# Fitting a minibinder to the chaperone FliS

A bulky tryptophan stands out in the largely helical binding site on our target, the flagellar secretion chaperone FliS from Thermodesulfobium. Facing it is a minibinder of 66 residues and three helices.

Target sequence: MKEEKIVSYGSQVYKTNELETSPPWKIVIMSYEAIIKNLKIAKESIKNKDLFTKSKSISKAQMIIFTLISMLDQNQDKEIVGSLSSLYFYYVKELTLANAENSVERIDNIISLVKALKESWEEAFLKMGLLVK

Starting binder: DLMDGLSPKERKLVKSRGFLQKPPESWTEDERQFLKDFVKFLESDEEDSLEEFKKIFEEYMKKRAQ

Co-folded model of the target and the binder:
């Protein structure tokens, strides 16, 4: 299902042997997919009473979110950057509570919100010709 | 312009990516190495990958602050 289209500005860049990184737009999608993957592991770990795996999976999801926060361009529109940053901090806070409470419901809520945000990115990339259904 | 088909909200979202918005040929060596390490972290199932990436993140943030 995951077939990549060569990015236009990357066609000359990605045709040499020195290219070792995923395209920039794909890194965003990969980040959200990894968050969801680890939150699903955390949910199963709660059900199995494996509190160590739960905490580690939640922490990994949170670290991915912190990395996304660090990448935000503070020179852009303060309204959109501030809103996205606030949303990411909300996810981190909810996951901290989910970890402390062993709350599958909080984790499910965050999974749903991250999926919706991922779909918004995918729609934008599709319109830009970077992604093909 | 590739962004011409985007709504105002979608355009702002795409621009919010920070240095990921830039073409890869304009990335610094530190940015390029950090992204390689981040992708490895995203894909890793290794037990100590979280602690290793935390160190990488901290060192990268220190370099950016200089």
């Amino acid at each position: 299902m995951k077939e990549e289209k060569i990015v236009s500005y990357g066609s000359q860049v990605y045709k040499t042997n020195e290219l070792e990184t995923s395209p920039p737009w794909k890194i965003v999608i990969m980040s959200y997919e990894a968050i969801i993957k680890n939150l699903k592991i955390a949910k199963e770990s709660i059900k199995n009473k494996d509190l160590f795996t739960k905490s580690k999976s939640i922490s990994k999801a949170q670290m991915i979110i912190f990395t996304l926060i660090s990448m935000l361009d503070q020179n852009q529109d303060k309204e959109i950057v501030g809103s996205l940053s606030s949303l990411y901090f909300y996810y981190v806070k909810e996951l901290t509570l989910a970890n402390a409470e062993n709350s599958v419901e909080r984790i499910d809520n965050i999974i749903s919100l991250v999926k919706a945000l991922k779909e918004s990115w995918e729609e934008a990339f599709l319109k830009m010709g970077l992604l093909v259904k | 312009d590739l962004m011409d088909g985007l709504s105002p909200k979608e355009r702002k979202l795409v621009k919010s990516r920070g240095f990921l918005q830039k073409p890869p040929e304009s990335w610094t060596e530190d940015e390029r190495q950090f992204l390689k390490d981040f992708v490895k972290f995203l894909e890793s199932d290794e037990e100590d990958s979280l602690e290793e990436f935390k160190k990488i993140f901290e060192e990268y943030m220190k370099k950016r602050a200089q």

That tryptophan is the target's Trp121. All structures and binding effects described here come from computational prediction, and none from measurement. Each mutant is made from the current lead, which is initially the starting binder, and is compared with it.

## 1. Leu35→Met

Leu35, in the binder's second helix, rests against the target's Ile27. Is the Leu35→Met mutant predicted to outperform the current lead at binding?

No, they are predicted to perform alike. Methionine keeps that contact and also reaches the target's Met71, but the binder's Phe38 loses touch with Met71. Such gains and losses may cancel, and the mutation is not kept.

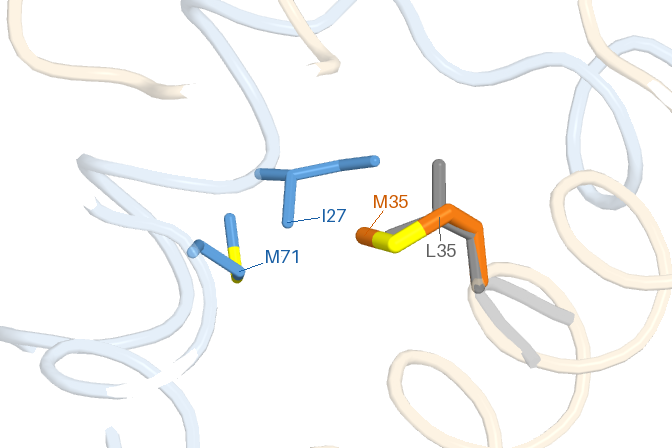
Leu35→Met beside the target's Ile27 and Met71, with the old side chain gray, the new one orange and target residues blue. Throughout, dashed lines are the polar contacts of just the one model drawn; a bond that most other predictions lack is treated as absent in the text.

## 2. Met61→Leu

Met61, in the binder's third helix, lies against the target's Ser70. Does Met61→Leu help or hurt predicted binding?

Neither, so methionine stays. Leucine only grazes Ser70, which suggests that close packing against this small polar residue contributes little here.

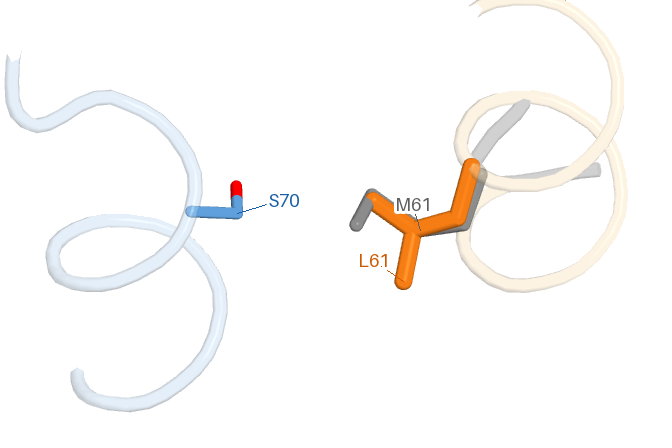
Met61→Leu beside the target's Ser70.

## 3. Glu25→Tyr

Glu25 sits in a binder loop and makes no lasting contact with the target. If we introduce Glu25→Tyr, does predicted binding go down?

No, it holds steady in the model. The new ring meets the target's Tyr14, but an aromatic contact at the edge of the site may bury too little surface to matter. The current lead is unchanged.

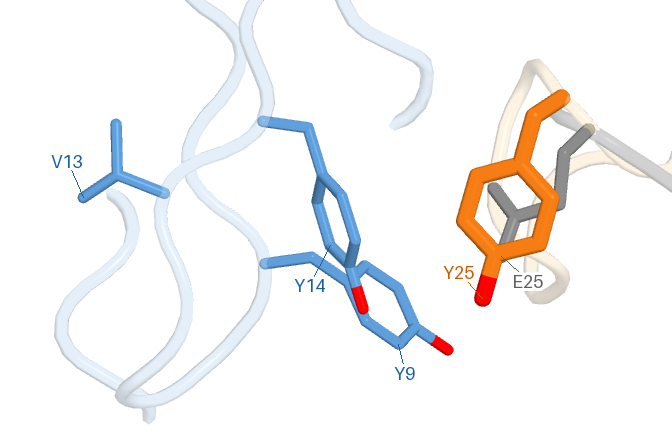
Glu25→Tyr with the target's Tyr9, Val13 and Tyr14.

## 4. Ser16→Gly

Ser16, in the binder's first helix, brushes the target's Met71, Leu72, Asp73, Leu84 and Trp121. After Ser16→Gly, is the binder expected to bind more or less avidly?

Apparently neither; predicted binding looks unchanged. Glycine makes faint contact with the target's Leu72, Ile80 and Leu84, and the binder's Phe19 gains a backbone hydrogen bond to the target's Met71. Local adjustment may offset the missing side chain. Serine stays.

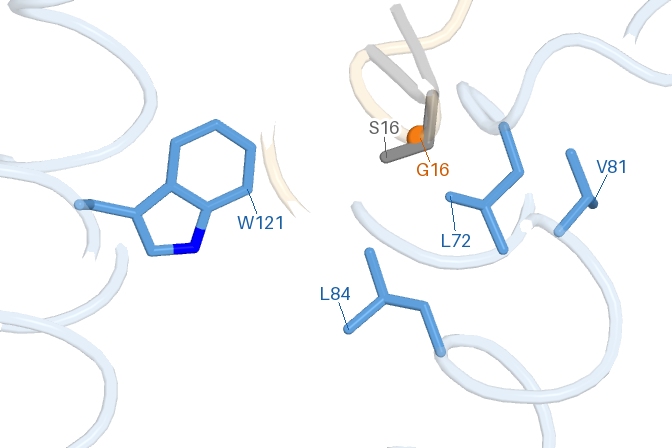
Ser16→Gly with the target's Leu72, Val81, Leu84 and Trp121.

## 5. Glu25→Trp

The binder's loop residue Glu25 still has no steady partner on the target. True or false: Glu25→Trp would boost predicted affinity.

False; computed affinity stays level, and glutamate remains. Tryptophan settles against the target's Tyr14 just as tyrosine does, so ring size does not seem to be what limits this contact.

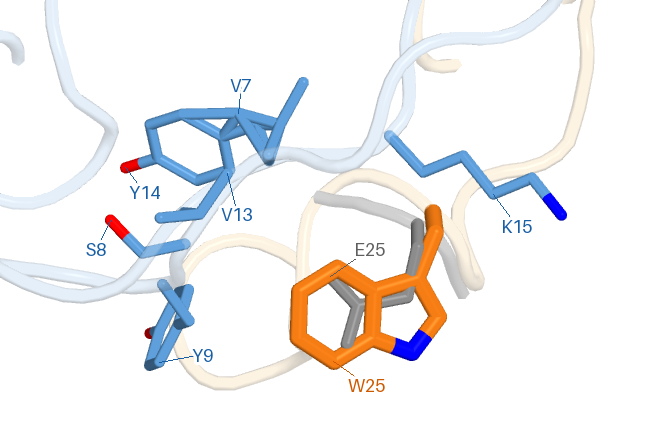
Glu25→Trp with target residues including Tyr9, Val13, Tyr14 and Lys15.

## 6. Phe19→Tyr

Phe19, in the loop after the binder's first helix, leans on the target's Met71. Up, down or flat: how does Phe19→Tyr affect modelled binding?

Flat. The more polar tyrosine only skims Met71, while the binder's third helix picks up contacts with the target's Lys60 and Phe66, possibly in compensation. Phenylalanine is retained.

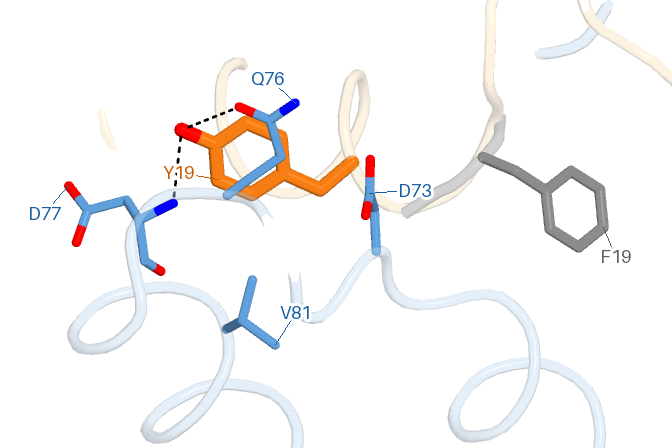
Phe19→Tyr, with the old binder laid onto the new pose, near the target's Asp73, Gln76, Asp77 and Val81.

## 7. Gly18→Lys

Gly18, in the same binder loop, forms a backbone-to-backbone hydrogen bond with the target's Met71. Is the Gly18→Lys mutant predicted to outperform the current lead?

Yes, it outperforms in predicted binding and becomes the current lead. Lysine keeps the hydrogen bond and adds no contact of its own. Around it, the binder's Arg17 gains packing and a hydrogen bond with the target's Leu68, and the binder's Leu13 reaches the target's Leu84, although the binder's Leu20 and Pro24 lose contacts. Replacing flexible glycine may favor a loop shape that seats its neighbors better.

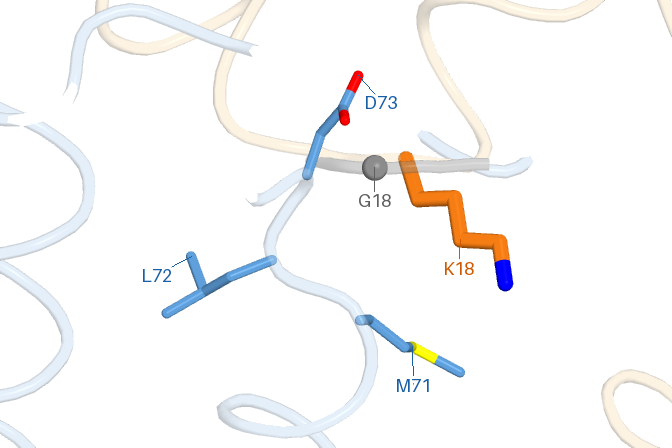
Gly18→Lys beside the target's Met71, Leu72 and Asp73.

## 8. Arg32→Met

In the current lead, which now carries Lys18, Arg32 of the second helix touches the target's Leu19. Does Arg32→Met help or hurt?

It hurts predicted binding and is dropped. Methionine still touches Leu19, so the local contacts do not explain the decline. Farther away, the binder's Arg17 loses contact with the target's Val28.

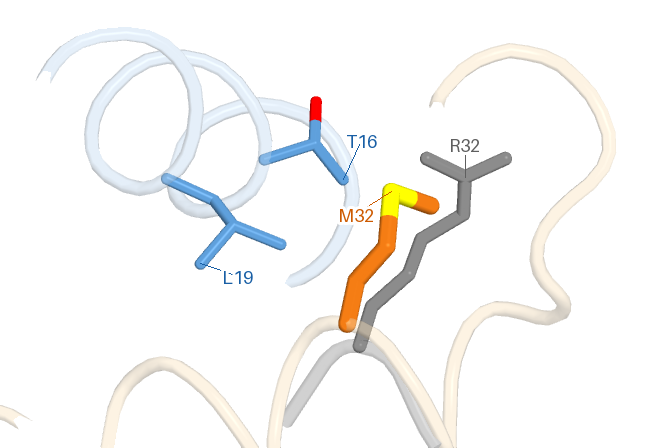
Arg32→Met with the target's Thr16 and Leu19.

## 9. Arg64→His

Arg64, near the end of the binder's third helix, donates a hydrogen bond to the backbone of the target's Ser70. If we introduce Arg64→His, does computed binding go down?

No, it is predicted to hold steady. The shorter histidine finds no stable contact, which suggests that this peripheral bond is dispensable, perhaps because water can replace it. Arginine stays.

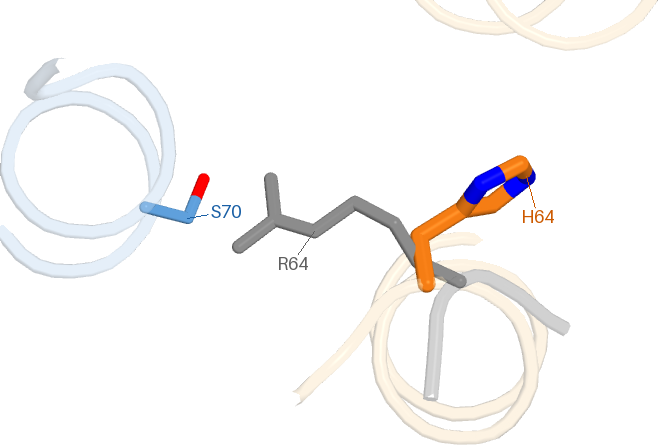
Arg64→His near the target's Ser70.

## 10. Phe53→Ser

Phe53, in the binder's third helix, presses against the target's Met63. After Phe53→Ser, is binding expected to be more or less avid?

Far less avid, the prediction suggests, and the mutation is discarded. The mutant cannot be placed reliably on the target, so its contacts are unknown. A small polar serine probably leaves a hydrophobic gap, which could disturb the interface, the binder's own fold or both.

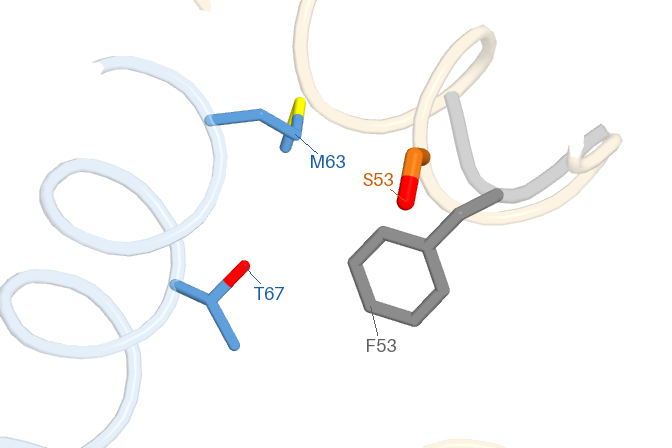
Phe53→Ser, with the mutant laid onto the earlier design's pose, beside the target's Met63 and Thr67.

## 11. Ser16→Ala

In the current lead, Ser16 of the first helix shares a backbone hydrogen bond with the target's Asp73. True or false: Ser16→Ala would raise predicted affinity.

False; predicted affinity goes down, so serine stays. The pose shifts, the hydrogen bond disappears, and alanine only brushes the target's Leu72 and Leu84. The binder's Lys12 also loses its salt bridge to the target's Asp77. Glycine is tolerated in the starting binder, so the missing hydroxyl may not be the whole cause; this position may be more sensitive with Lys18 present.

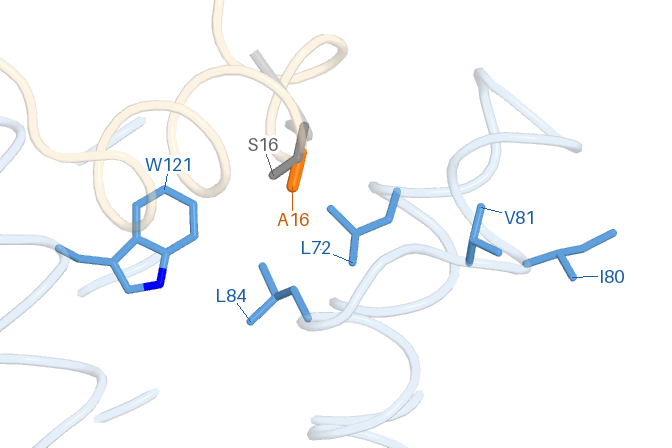
Ser16→Ala with the target's Leu72, Ile80, Val81, Leu84 and Trp121.

## 12. Leu2→Lys

Leu2, in the binder's opening loop, rests on the target's Met128. Does Leu2→Lys send modelled binding up or down, or leave it flat?

Down, and leucine is retained. Lysine makes only glancing contact with the target's Lys127 and Met128. The likely cost is trading a hydrophobic contact for a positive charge near another lysine.

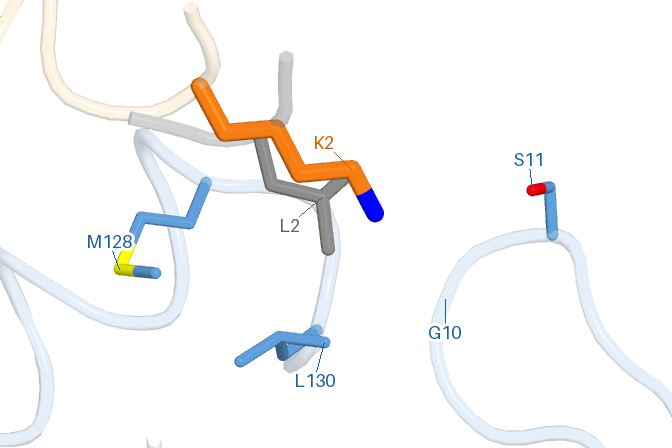
Leu2→Lys with the target's Gly10, Ser11, Met128 and Leu130.

## 13. Leu13→Ile

Leu13, in the binder's first helix, nestles among the target's Leu84, Ser120 and Trp121. Is the Leu13→Ile mutant predicted to outperform the current lead?

No, it underperforms in predicted binding and is set aside. On the target, isoleucine keeps Trp121 and gains Ile80 but loses Leu84 and Ser120. The binder's Arg17 also stops packing against the target's Val28 and Leu68, though new hydrogen bonds form nearby. The two side chains are the same size, so branching closer to the backbone probably spoils the fit.

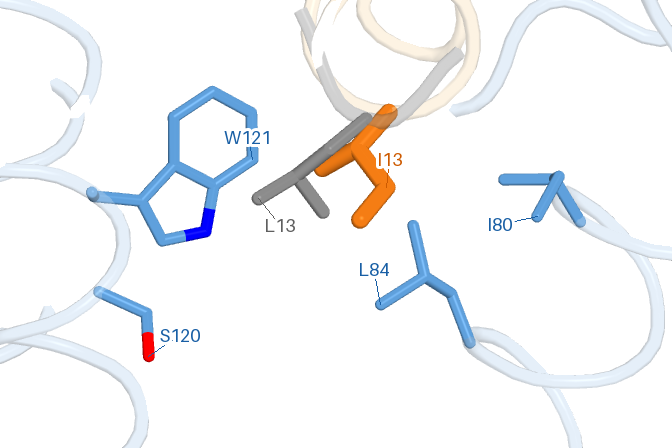
Leu13→Ile among the target's Ile80, Leu84, Ser120 and Trp121.

## 14. Glu10→Arg

Glu10, in the binder's first helix, touches the target's Ala124 and forms a salt bridge with the target's Lys127. Does Glu10→Arg help or hurt?

It hurts computed binding, so glutamate stays. Arginine has no steady partner, and the binder's Leu6, Arg17 and Phe19 lose contacts too. Reversing the charge plausibly turns attraction to Lys127 into repulsion.

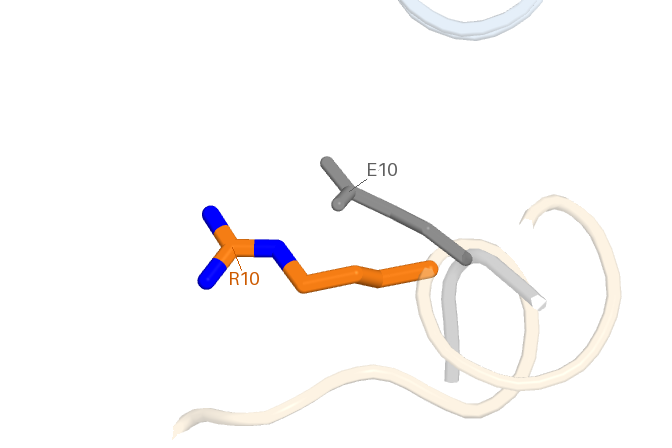
Glu10→Arg, with the old binder laid onto the new pose and no target residue close enough to be drawn.

## 15. Phe38→Ile

Phe38, in the binder's second helix, spans the target's Ile27, Ile64, Thr67 and Met71. If we introduce Phe38→Ile, does predicted binding go down?

Yes, it is predicted to drop sharply, and the mutation is rejected. No trustworthy bound arrangement emerges. Isoleucine is also hydrophobic, so this patch probably needs the reach and broad face of the ring.

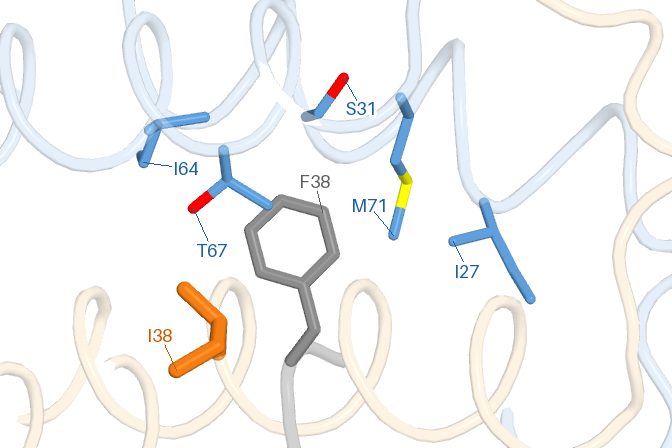
Phe38→Ile with the target's Ile27, Ser31, Ile64, Thr67 and Met71.

## 16. Arg17→Phe

Arg17, just past the binder's first helix, lies among the target's Val28, Leu68, Tyr88 and Trp121, hydrogen bonding to Tyr88 and the Leu68 backbone. After Arg17→Phe, is the binder expected to bind more or less avidly?

More avidly, by prediction, and this mutant becomes the current lead. Phenylalanine gives up the hydrogen bonds but keeps those packing partners and adds the target's Met71 and Leu72. The binder's Val14, Lys18 and Phe19 gain contacts, while its Leu20 loses some. This mostly nonpolar pocket likely suits an aromatic ring better than a charge, which must shed water to enter.

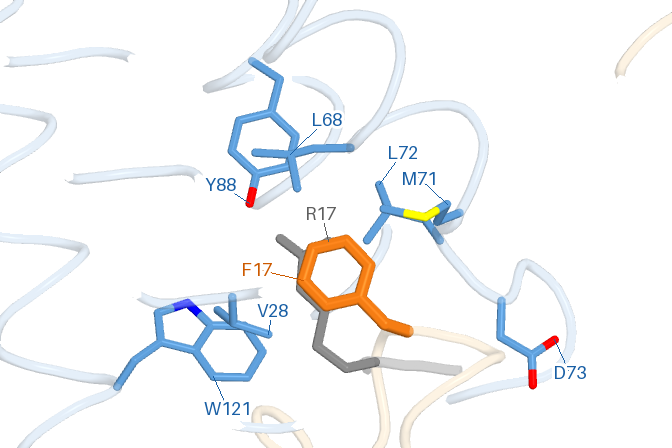
Arg17→Phe among the target's Val28, Leu68, Met71, Leu72, Asp73, Tyr88 and Trp121.

## 17. Phe17→Tyr

The binder's Phe17 now touches the target's Val28, Leu68, Met71, Leu72, Tyr88 and Trp121. True or false: Phe17→Tyr would boost predicted affinity.

False; modelled affinity stays level. Tyrosine hydrogen bonds to Tyr88 and the Leu68 backbone but no longer packs against Val28 or Tyr88, and the binder's Lys18 loses its backbone bond to Met71. The new bonds may merely repay those losses. Phenylalanine is carried forward.

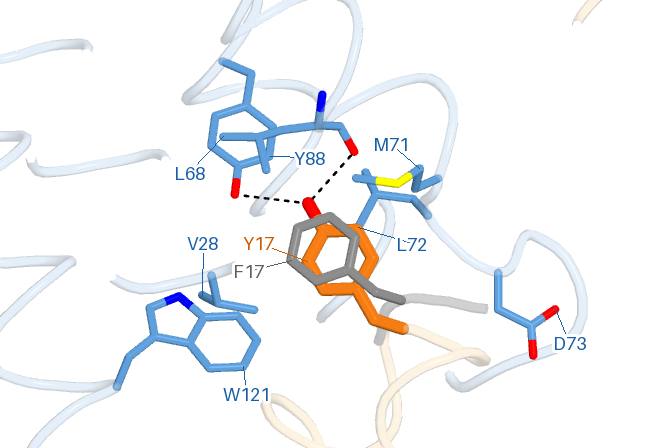
Phe17→Tyr among the target's Val28, Leu68, Met71, Leu72, Asp73, Tyr88 and Trp121.

## 18. Asp45→Gln

Asp45, in the loop after the binder's second helix, forms a salt bridge with the target's Lys37. Up, down or flat: how does Asp45→Gln affect predicted binding?

Flat, and aspartate stays. Neutral glutamine hardly reaches Lys37, so this salt bridge seems to add little, perhaps because water screens it.

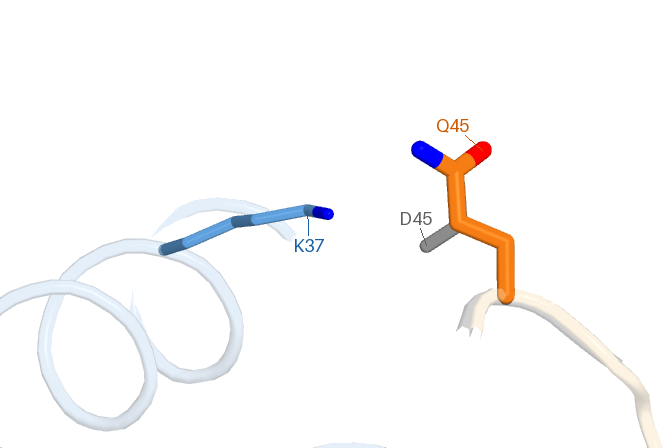
Asp45→Gln beside the target's Lys37.

## What FliS wants from a binder

The best design overall is Arg17→Phe/Gly18→Lys. Its interface is modelled with confidence, and it is predicted to bind far better than the starting binder.

Final binder: DLMDGLSPKERKLVKSFKFLQKPPESWTEDERQFLKDFVKFLESDEEDSLEEFKKIFEEYMKKRAQ

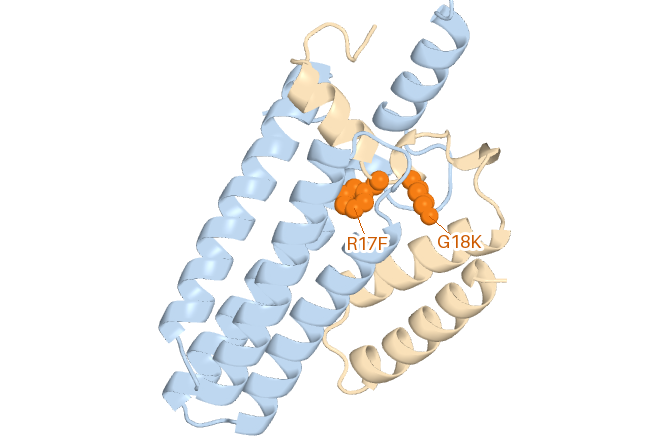
The whole final complex, with the target pale blue, the binder pale orange and the Arg17→Phe/Gly18→Lys side chains as orange spheres.

The predictions favor well-fitted hydrophobic anchors. At binder position 17, phenylalanine or tyrosine suits the pocket lined by the target's Leu68, Met71 and Trp121. The binder's Phe38 and Phe53 cover the target helix bearing Met63 and Thr67, and their replacement by isoleucine and serine, respectively, brings the largest predicted losses. Leucine is preferred to isoleucine at binder position 13 and to lysine at position 2.

Around these anchors, the predictions favor a binder with lysine over glycine at 18, serine over alanine at 16, and glutamate at 10 facing the target's Lys127. The mutations tried at binder positions 19, 25, 35, 45, 61 and 64 make little difference, while arginine beats methionine at 32 for unclear reasons. Above all, the predictions argue against shrinking the aromatic anchors, placing charges on nonpolar patches, or bringing a positive side chain up to the target's Lys127.